Scientist: What is the target?

Colleague: The beta subunit of integration host factor, a bacterial protein that bends DNA. The site is a largely hydrophobic surface spanning its helices, strands and loops.

Scientist: The target sequence is: MNHRELAEEIRKNHGLSWAESSRILETVIETIREQLKQGHLVRLRNFGTFQARKSHGKIRAKFNASKNFFEL

The starting design, a 78-residue minibinder with three helices, is: MDRLIRLFLTLATAKLYLLDGEDEDYKKMINAAKLMAEAEAERQAKNGASDSDKSFLKALMMIIDEIEEEFEEKLRNS

A model of the two together, with the target as the first chain:
């Protein structure tokens, strides 16, 4: 899933409720975790990348922000 | 606009760190999300926003509160 696909899912229904936003958030988190478990890097254009880091036999997500992230 | 999506993704990242037990990275990300939400609220107040954007920001601010409570509960039960 790339940034455009994720943005399109979020914008699909204007006026996302708290319940819908919470459900989509959980889906996003699980999707990222599954990609990392499979050895894939998750890159979201203009936001950053998630990559797997192995720590004591566990695979954990590490986010590396893009330069655009810090131009707030 | 991409600001609300960026806020949403920042919250997802904070939650990821919370679930992984990366407390310092969680704190950095949740604080970034709070600053983004405050900036967006100010922007909407000054410039106006669609009902959809207002509703989405409100939902994301509620999610911030829920994630922060989840973290505090983790600390109480540790």
């Amino acid at each position: 899933m790339n940034h455009r696909e994720l943005a399109e899912e979020i914008r699909k229904n204007h006026g996302l409720s708290w319940a819908e936003s919470s459900r989509i958030l959980e889906t996003v988190i699980e999707t990222i975790r599954e990609q990392l478990k499979q050895g894939h890097l998750v890159r979201l254009r203009n936001f950053g990348t998630f990559q797997a880091r192995k720590s004591h036999g566990k695979i954990r997500a590490k986010f590396n922000a893009s330069k655009n992230f810090f131009e707030l | 606009m991409d600001r609300l999506i960026r806020l949403f993704l920042t919250l997802a990242t904070a939650k990821l760190y919370l679930l992984d037990g990366e407390d310092e990275d969680y704190k950095k990300m949740i604080n970034a999300a709070k600053l983004m939400a405050e900036a967006e609220a100010e922007r909407q107040a000054k410039n106006g926003a669609s009902d959809s954007d207002k509703s989405f920001l409100k939902a994301l601010m509620m999610i911030i509160d829920e994630i922060e409570e989840e973290f505090e509960e983790k600390l109480r039960n540790s």

How do they meet?

Colleague: The binder's first helix lies along the target's Leu25, Ile29, Phe47 and Phe50, its second faces Phe63 and Phe69, and its third reaches Trp18. Every structure and outcome here is computed, with no experiment behind it.

Scientist: In the first trial, how would D2N/D20I fare against the starting design?

Colleague: Likely far worse, and no reliable bound arrangement emerges. The binder's Asp2, near the chain's start, only grazes the target's Arg11. Its first-helix Asp20 forms a salt bridge with the target's Arg33 and hydrogen bonds involving Arg60 and Ala61. Isoleucine cannot supply that charge, which makes D20I the likelier cause, though the changes come together.

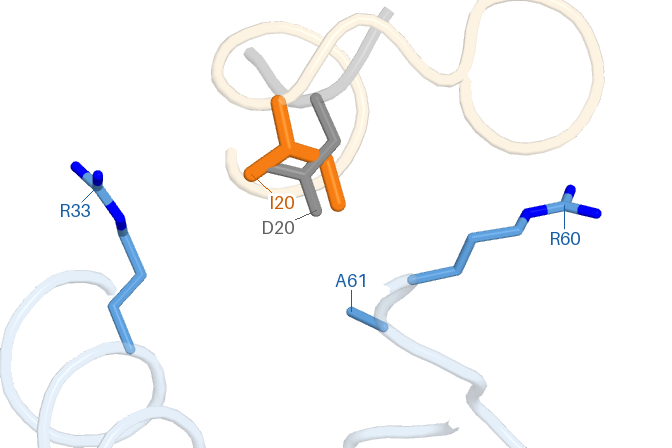
D20I beside the target's Arg33, Arg60 and Ala61, with the old side chain gray, the new one orange and target residues blue. Dashes in these pictures mark polar contacts in a single prediction; only those that persist from model to model count as bonds in the text.

Scientist: What happens to binding with M29Y?

Colleague: It is predicted to improve. On the binder's second helix, Met29 rests against the target's Phe63 and Phe69. Tyrosine keeps both and reaches Phe70, which the binder's Lys28 now meets too. A broad ring plausibly suits this aromatic cluster, even though some first-helix contacts slip away. M29Y is carried forward as the best design so far.

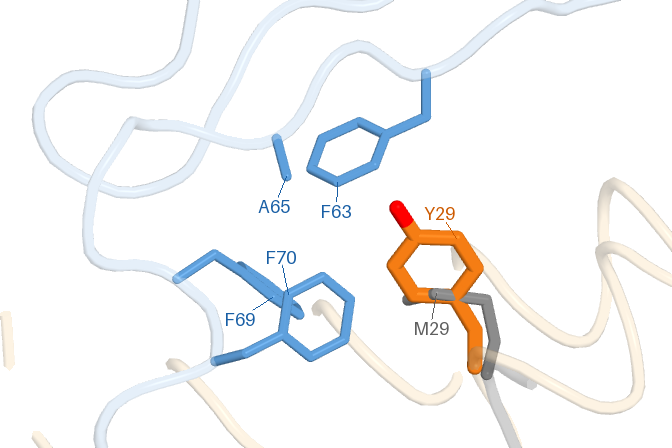
M29Y with the target's Phe63, Ala65, Phe69 and Phe70.

Scientist: Would D53S be a step backward?

Colleague: No, the prediction is more like standing still. The binder's Asp53, on the third helix, has no consistent partner, and serine only brushes the target's His14. Little seems to depend on this charge, and the change is not kept.

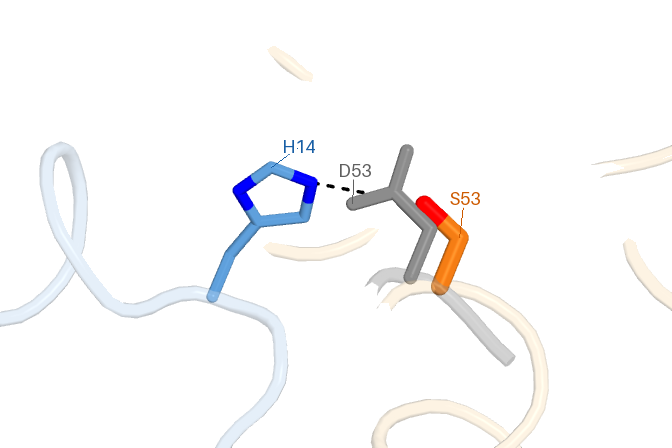
D53S near the target's His14.

Scientist: Judge F8S: does binding drop?

Colleague: Yes, predicted binding drops sharply. The binder's Phe8, on the first helix, nestles against the target's Ile24, Leu25 and Val28. Serine hardly reaches Leu25, and the binder's Ala59 also loses the target's Trp18. Replacing a large ring with a small polar group probably leaves this greasy patch unfilled.

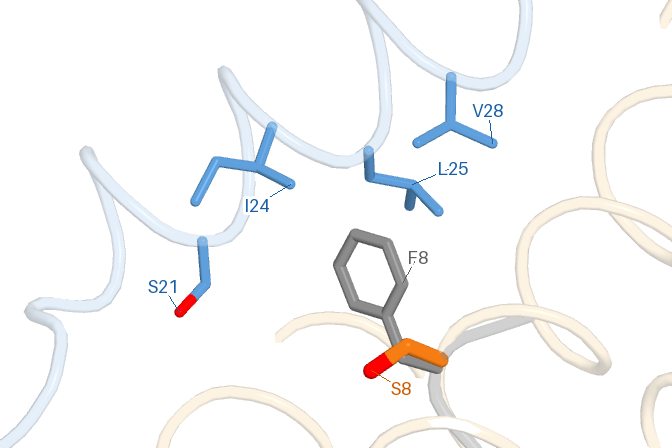
F8S with the target's Ser21, Ile24, Leu25 and Val28.

Scientist: Does I5T improve affinity?

Colleague: No, predicted affinity is steady. In the best design so far, Ile5, early in the first helix, has no lasting hold on the target. Threonine, similarly branched but more polar, touches the target's Ile10 without evident benefit, so it is not adopted.

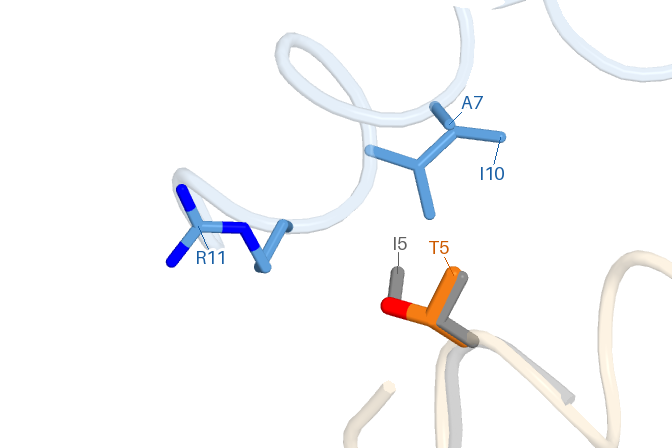
I5T near the target's Ala7, Ile10 and Arg11.

Scientist: True or false: with I5T/E22D, the binder no longer binds as well as the best design so far.

Colleague: False; it is expected to bind about as well. The binder's Thr5 now meets the target's Ile10 and Arg11 and hydrogen bonds to His14. In the loop after the first helix, Asp22 preserves the salt bridge that Glu22 makes with the target's Arg60, so a shorter acid seems sufficient. The extra contacts bring no net gain, and neither change stays.

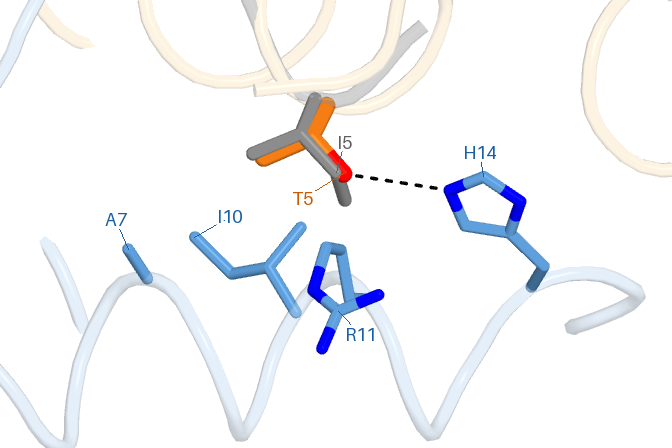
I5T with the target's Ala7, Ile10, Arg11 and His14.

Scientist: Were the binder to carry D2S/S52A, how would it compare?

Colleague: Likely on par with the best design so far. Neither aspartate nor serine at binder position 2 engages the target consistently. On the third helix, Ser52 skims the target's His14 and Gly15, and alanine skims those and Lys12. Both positions look peripheral, and the design stays as it is.

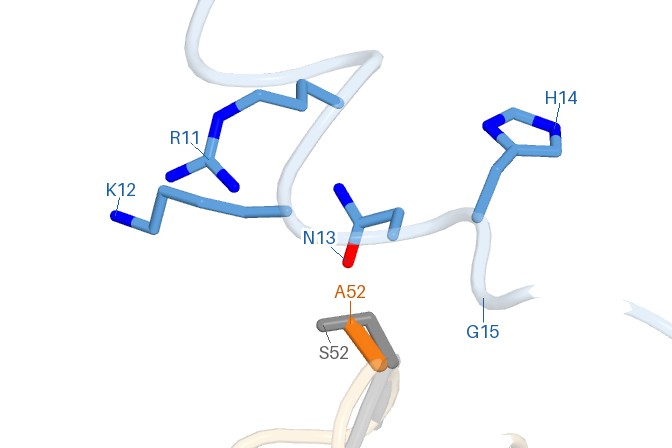
S52A beside the target's stretch from Arg11 to Gly15.

Scientist: What happens if we go with K28E/S52A?

Colleague: Predicted binding gets weaker. The binder's Lys28, on the second helix, lies against the target's Phe70. Glutamate gives up that contact, and the neighboring Tyr29 loses Phe70 too, while Ala52 stays as marginal as serine. I suspect K28E, since lysine's long chain and positive charge suit an aromatic face better than a carboxylate does.

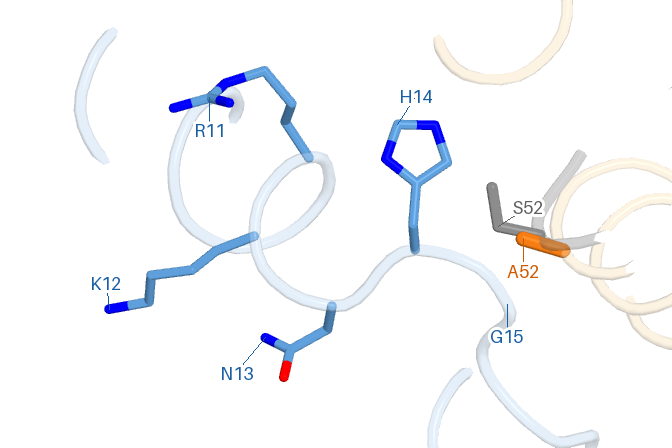
S52A near the target's Arg11, Lys12, Asn13, His14 and Gly15.

Scientist: Is E66D a step backward?

Colleague: No, the modelled binding hardly moves. The binder's Glu66, on the third helix, leans on the target's Trp18 and hydrogen bonds to it, and the shorter aspartate does both. The binder's Tyr29 loses the target's Phe70 here too, so that loss alone need not be costly. Glu66 stays.

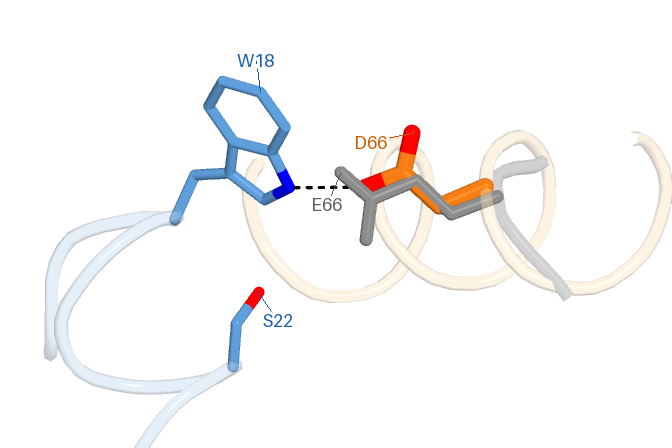
E66D with the target's Trp18 and Ser22.

Scientist: Take S52A by itself: does binding drop?

Colleague: No, it is predicted to hold steady. The faint contact of the binder's Ser52 with the target's His14 and Gly15 fades with alanine, so the hydroxyl appears dispensable. The change is not kept, but it strengthens the case against K28E in the earlier pair.

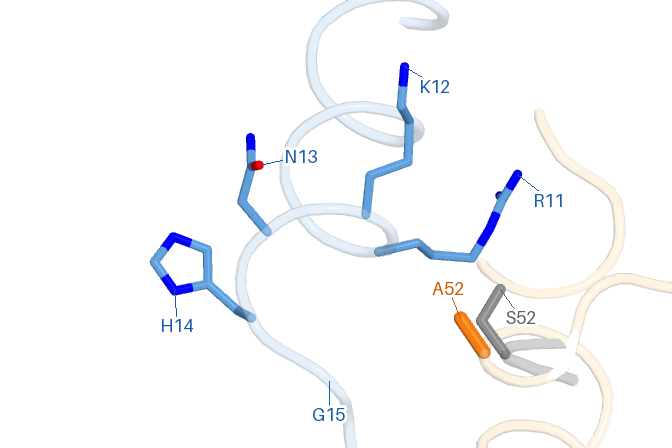
S52A alongside the target's segment from Arg11 to Gly15.

Scientist: Can you tell me whether L16W improves affinity?

Colleague: Computed affinity falls a long way. The binder's Leu16, on the first helix, sits among the target's Ile29, Ile32, Arg33 and Phe50. Tryptophan leaves both isoleucines and extends toward Ala61, Lys62 and Phe63, while the binder's Asp20 loses its contact with Arg60 and its hydrogen bond to Ala61. The ring seems too bulky for the pocket and disturbs the neighboring polar contacts.

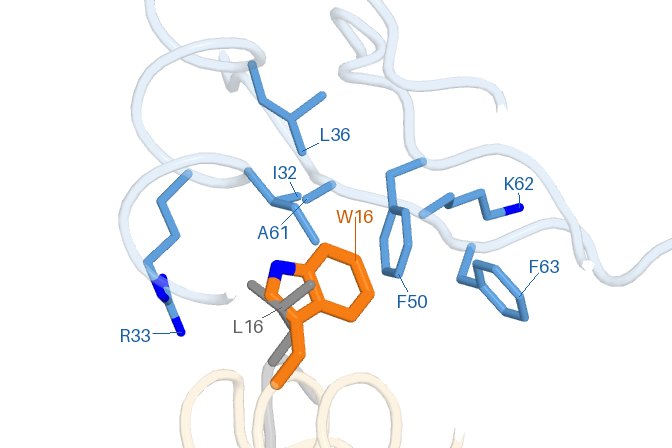
L16W among the target's Ile32, Arg33, Phe50, Ala61, Lys62 and Phe63.

Scientist: True or false: L16K/F56L binds less well than the best design so far.

Colleague: True, far less well by prediction, with no dependable placement on the target. Lysine would put a charge into the hydrophobic pocket that the binder's Leu16 fills. The binder's Phe56, on the third helix, only lightly touches the target's Leu16 and Ser21. Burying a charge looks the greater problem, but the two effects cannot be separated.

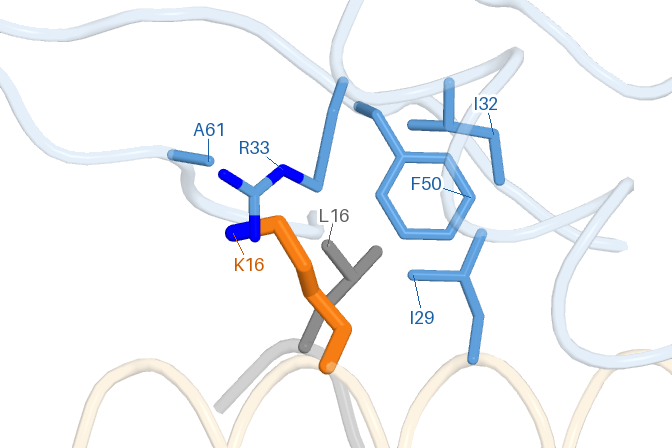
L16K with the target's Ile29, Ile32, Arg33, Phe50 and Ala61.

Scientist: How would a binder carrying K15M fare?

Colleague: Likely far worse. The binder's Lys15, on the first helix, lies against the target's Ile29. Methionine keeps that and adds Leu25, while the binder's Lys28 and Tyr29 both lose the target's Phe70. The binder may shift, or the charge may matter, but these contacts do not explain so large a fall.

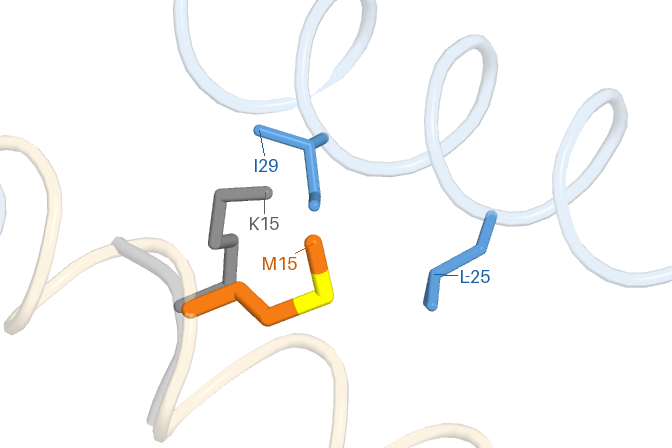
K15M beside the target's Leu25 and Ile29.

Scientist: And what does T10K do to binding?

Colleague: It gets much weaker in the prediction. The binder's Thr10, on the first helix, touches the target's Phe69. Lysine adds Phe47 and a hydrogen bond to the backbone of Phe69. However, the binder's Arg6 loses Phe47, its Met36 loses Phe69, and its Tyr29 loses Phe70. A long, charged side chain probably disrupts the fit of its neighbors among these rings.

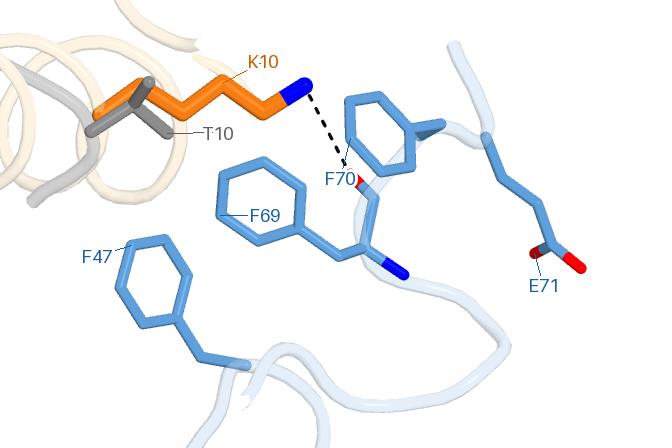
T10K with the target's Phe47, Phe69, Phe70 and Glu71.

Scientist: Would Y29L set the binder back?

Colleague: Yes, predicted binding worsens greatly. The binder's Tyr29 spans the target's Phe63, Phe69 and Phe70 from the second helix, whereas leucine just grazes Phe69, and the binder's Lys28 loses Phe70. Hydrophobicity alone seems insufficient. Methionine reaches part of the cluster and tyrosine more, which suggests that reach and ring shape matter.

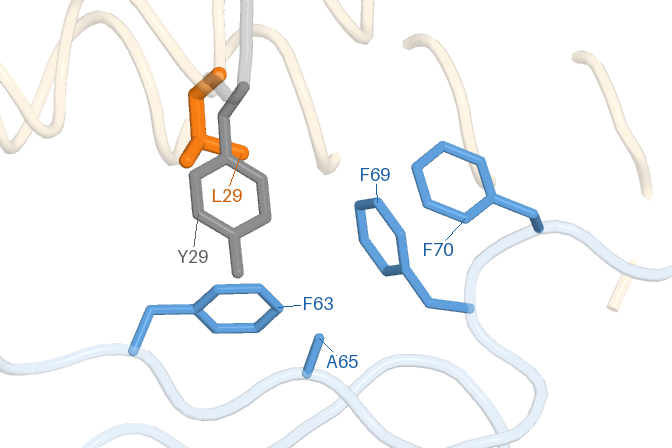
Y29L facing the target's Phe63, Ala65, Phe69 and Phe70.

Scientist: Judge L9K/L16Q: does binding fall?

Colleague: Yes, the prediction is a steep fall, with no credible bound structure. Both are on the binder's first helix, where Leu9 rests on the target's Leu44 and Phe47, and Leu16 fills the pocket by Ile29, Ile32 and Phe50. Charged or polar groups are costly to bury in such places, so either change could be responsible.

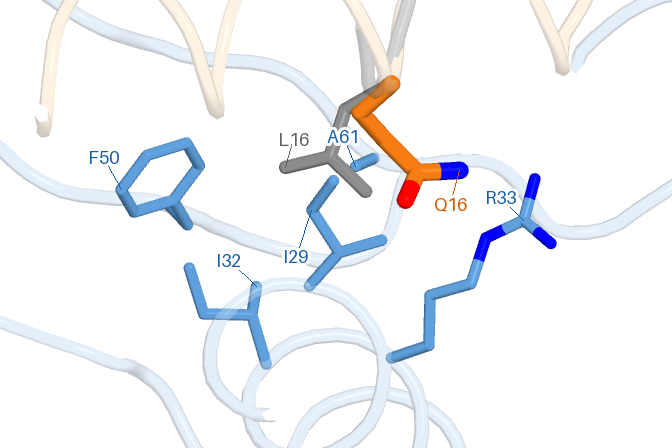
L16Q, laid onto the earlier design's pose, with the target's Ile29, Ile32, Arg33, Phe50 and Ala61.

Scientist: Does E22I/E66L improve affinity?

Colleague: No, expected affinity drops a great deal. Isoleucine in the binder's loop loses Glu22's salt bridge and scarcely meets the target's Arg60. Leucine on the third helix still touches the target's Trp18 but cannot make Glu66's hydrogen bond. Aspartate is tolerated at each position, so the acidic groups probably matter, though I cannot say which matters more.

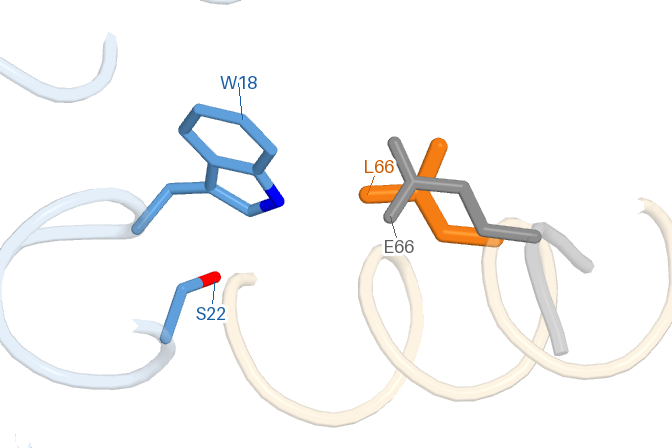
E66L beside the target's Trp18 and Ser22.

Scientist: True or false: L16I/S52A no longer binds as well as the best design so far.

Colleague: False; it is predicted to bind better, and both changes are kept. The binder's Ile16 retains the target's Ile29, Ile32 and Phe50 while giving up Arg33, and Ala52 still only skirts His14 and Gly15. Since S52A alone is neutral, L16I is the likelier source of the gain. Its branching may fit the pocket more snugly, though the contacts do not establish that.

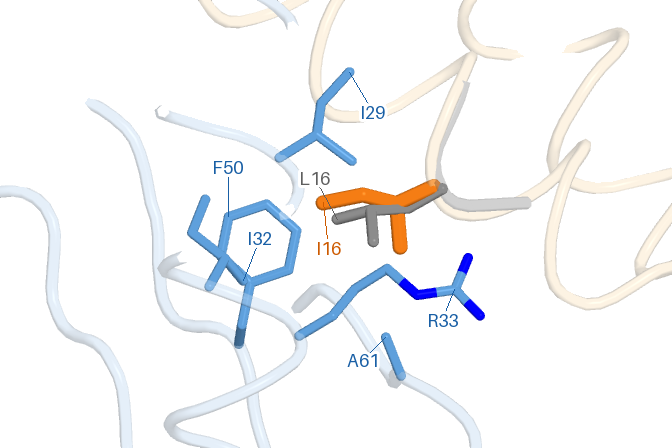
L16I with the target's Ile29, Ile32, Arg33, Phe50 and Ala61.

Scientist: Which design is best overall?

Colleague: The one carrying L16I/M29Y/S52A. It is predicted to bind far better than the start, with a confidently modelled interface. Its sequence is: MDRLIRLFLTLATAKIYLLDGEDEDYKKYINAAKLMAEAEAERQAKNGASDADKSFLKALMMIIDEIEEEFEEKLRNS

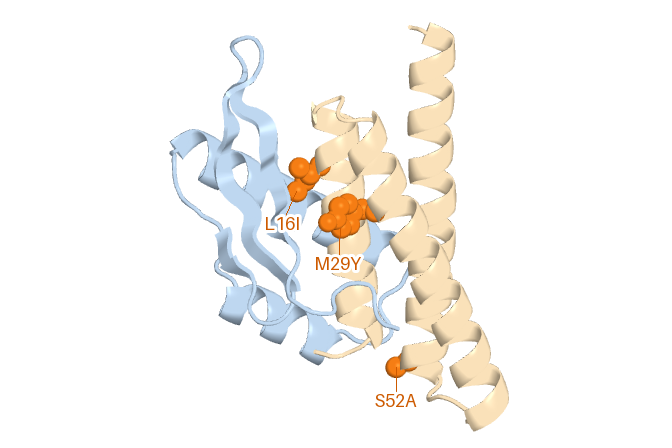
The whole final complex, with the target pale blue, the binder pale orange and the side chains that differ from the start as orange spheres.

Scientist: So what does this target want from a binder?

Colleague: The predictions favor well-fitted hydrophobic side chains along the binder's first helix: a large ring at position 8 for the target's Ile24, Leu25 and Val28, probably leucine at 9 for Leu44 and Phe47, and a compact aliphatic residue such as isoleucine at 16 for Ile29, Ile32 and Phe50. On the second helix, they favor tyrosine at 29 for the target's Phe63, Phe69 and Phe70, with lysine beside it at 28.

Around that core, they favor keeping acids at binder positions 20, 22 and 66, facing the target's Arg33, Arg60 and Trp18, although that evidence comes from paired changes. Thr10 and Lys15 are best retained, while positions 2, 5, 52 and 53 tolerate the small polar or alanine replacements tried.

They disfavor shrinking the aromatic anchors, putting bulk or polarity into the pocket at binder position 16, and swapping the acids for hydrophobic residues. Extra contacts are a poor guide by themselves, because a side chain that touches more of the target can cost its neighbors their fit.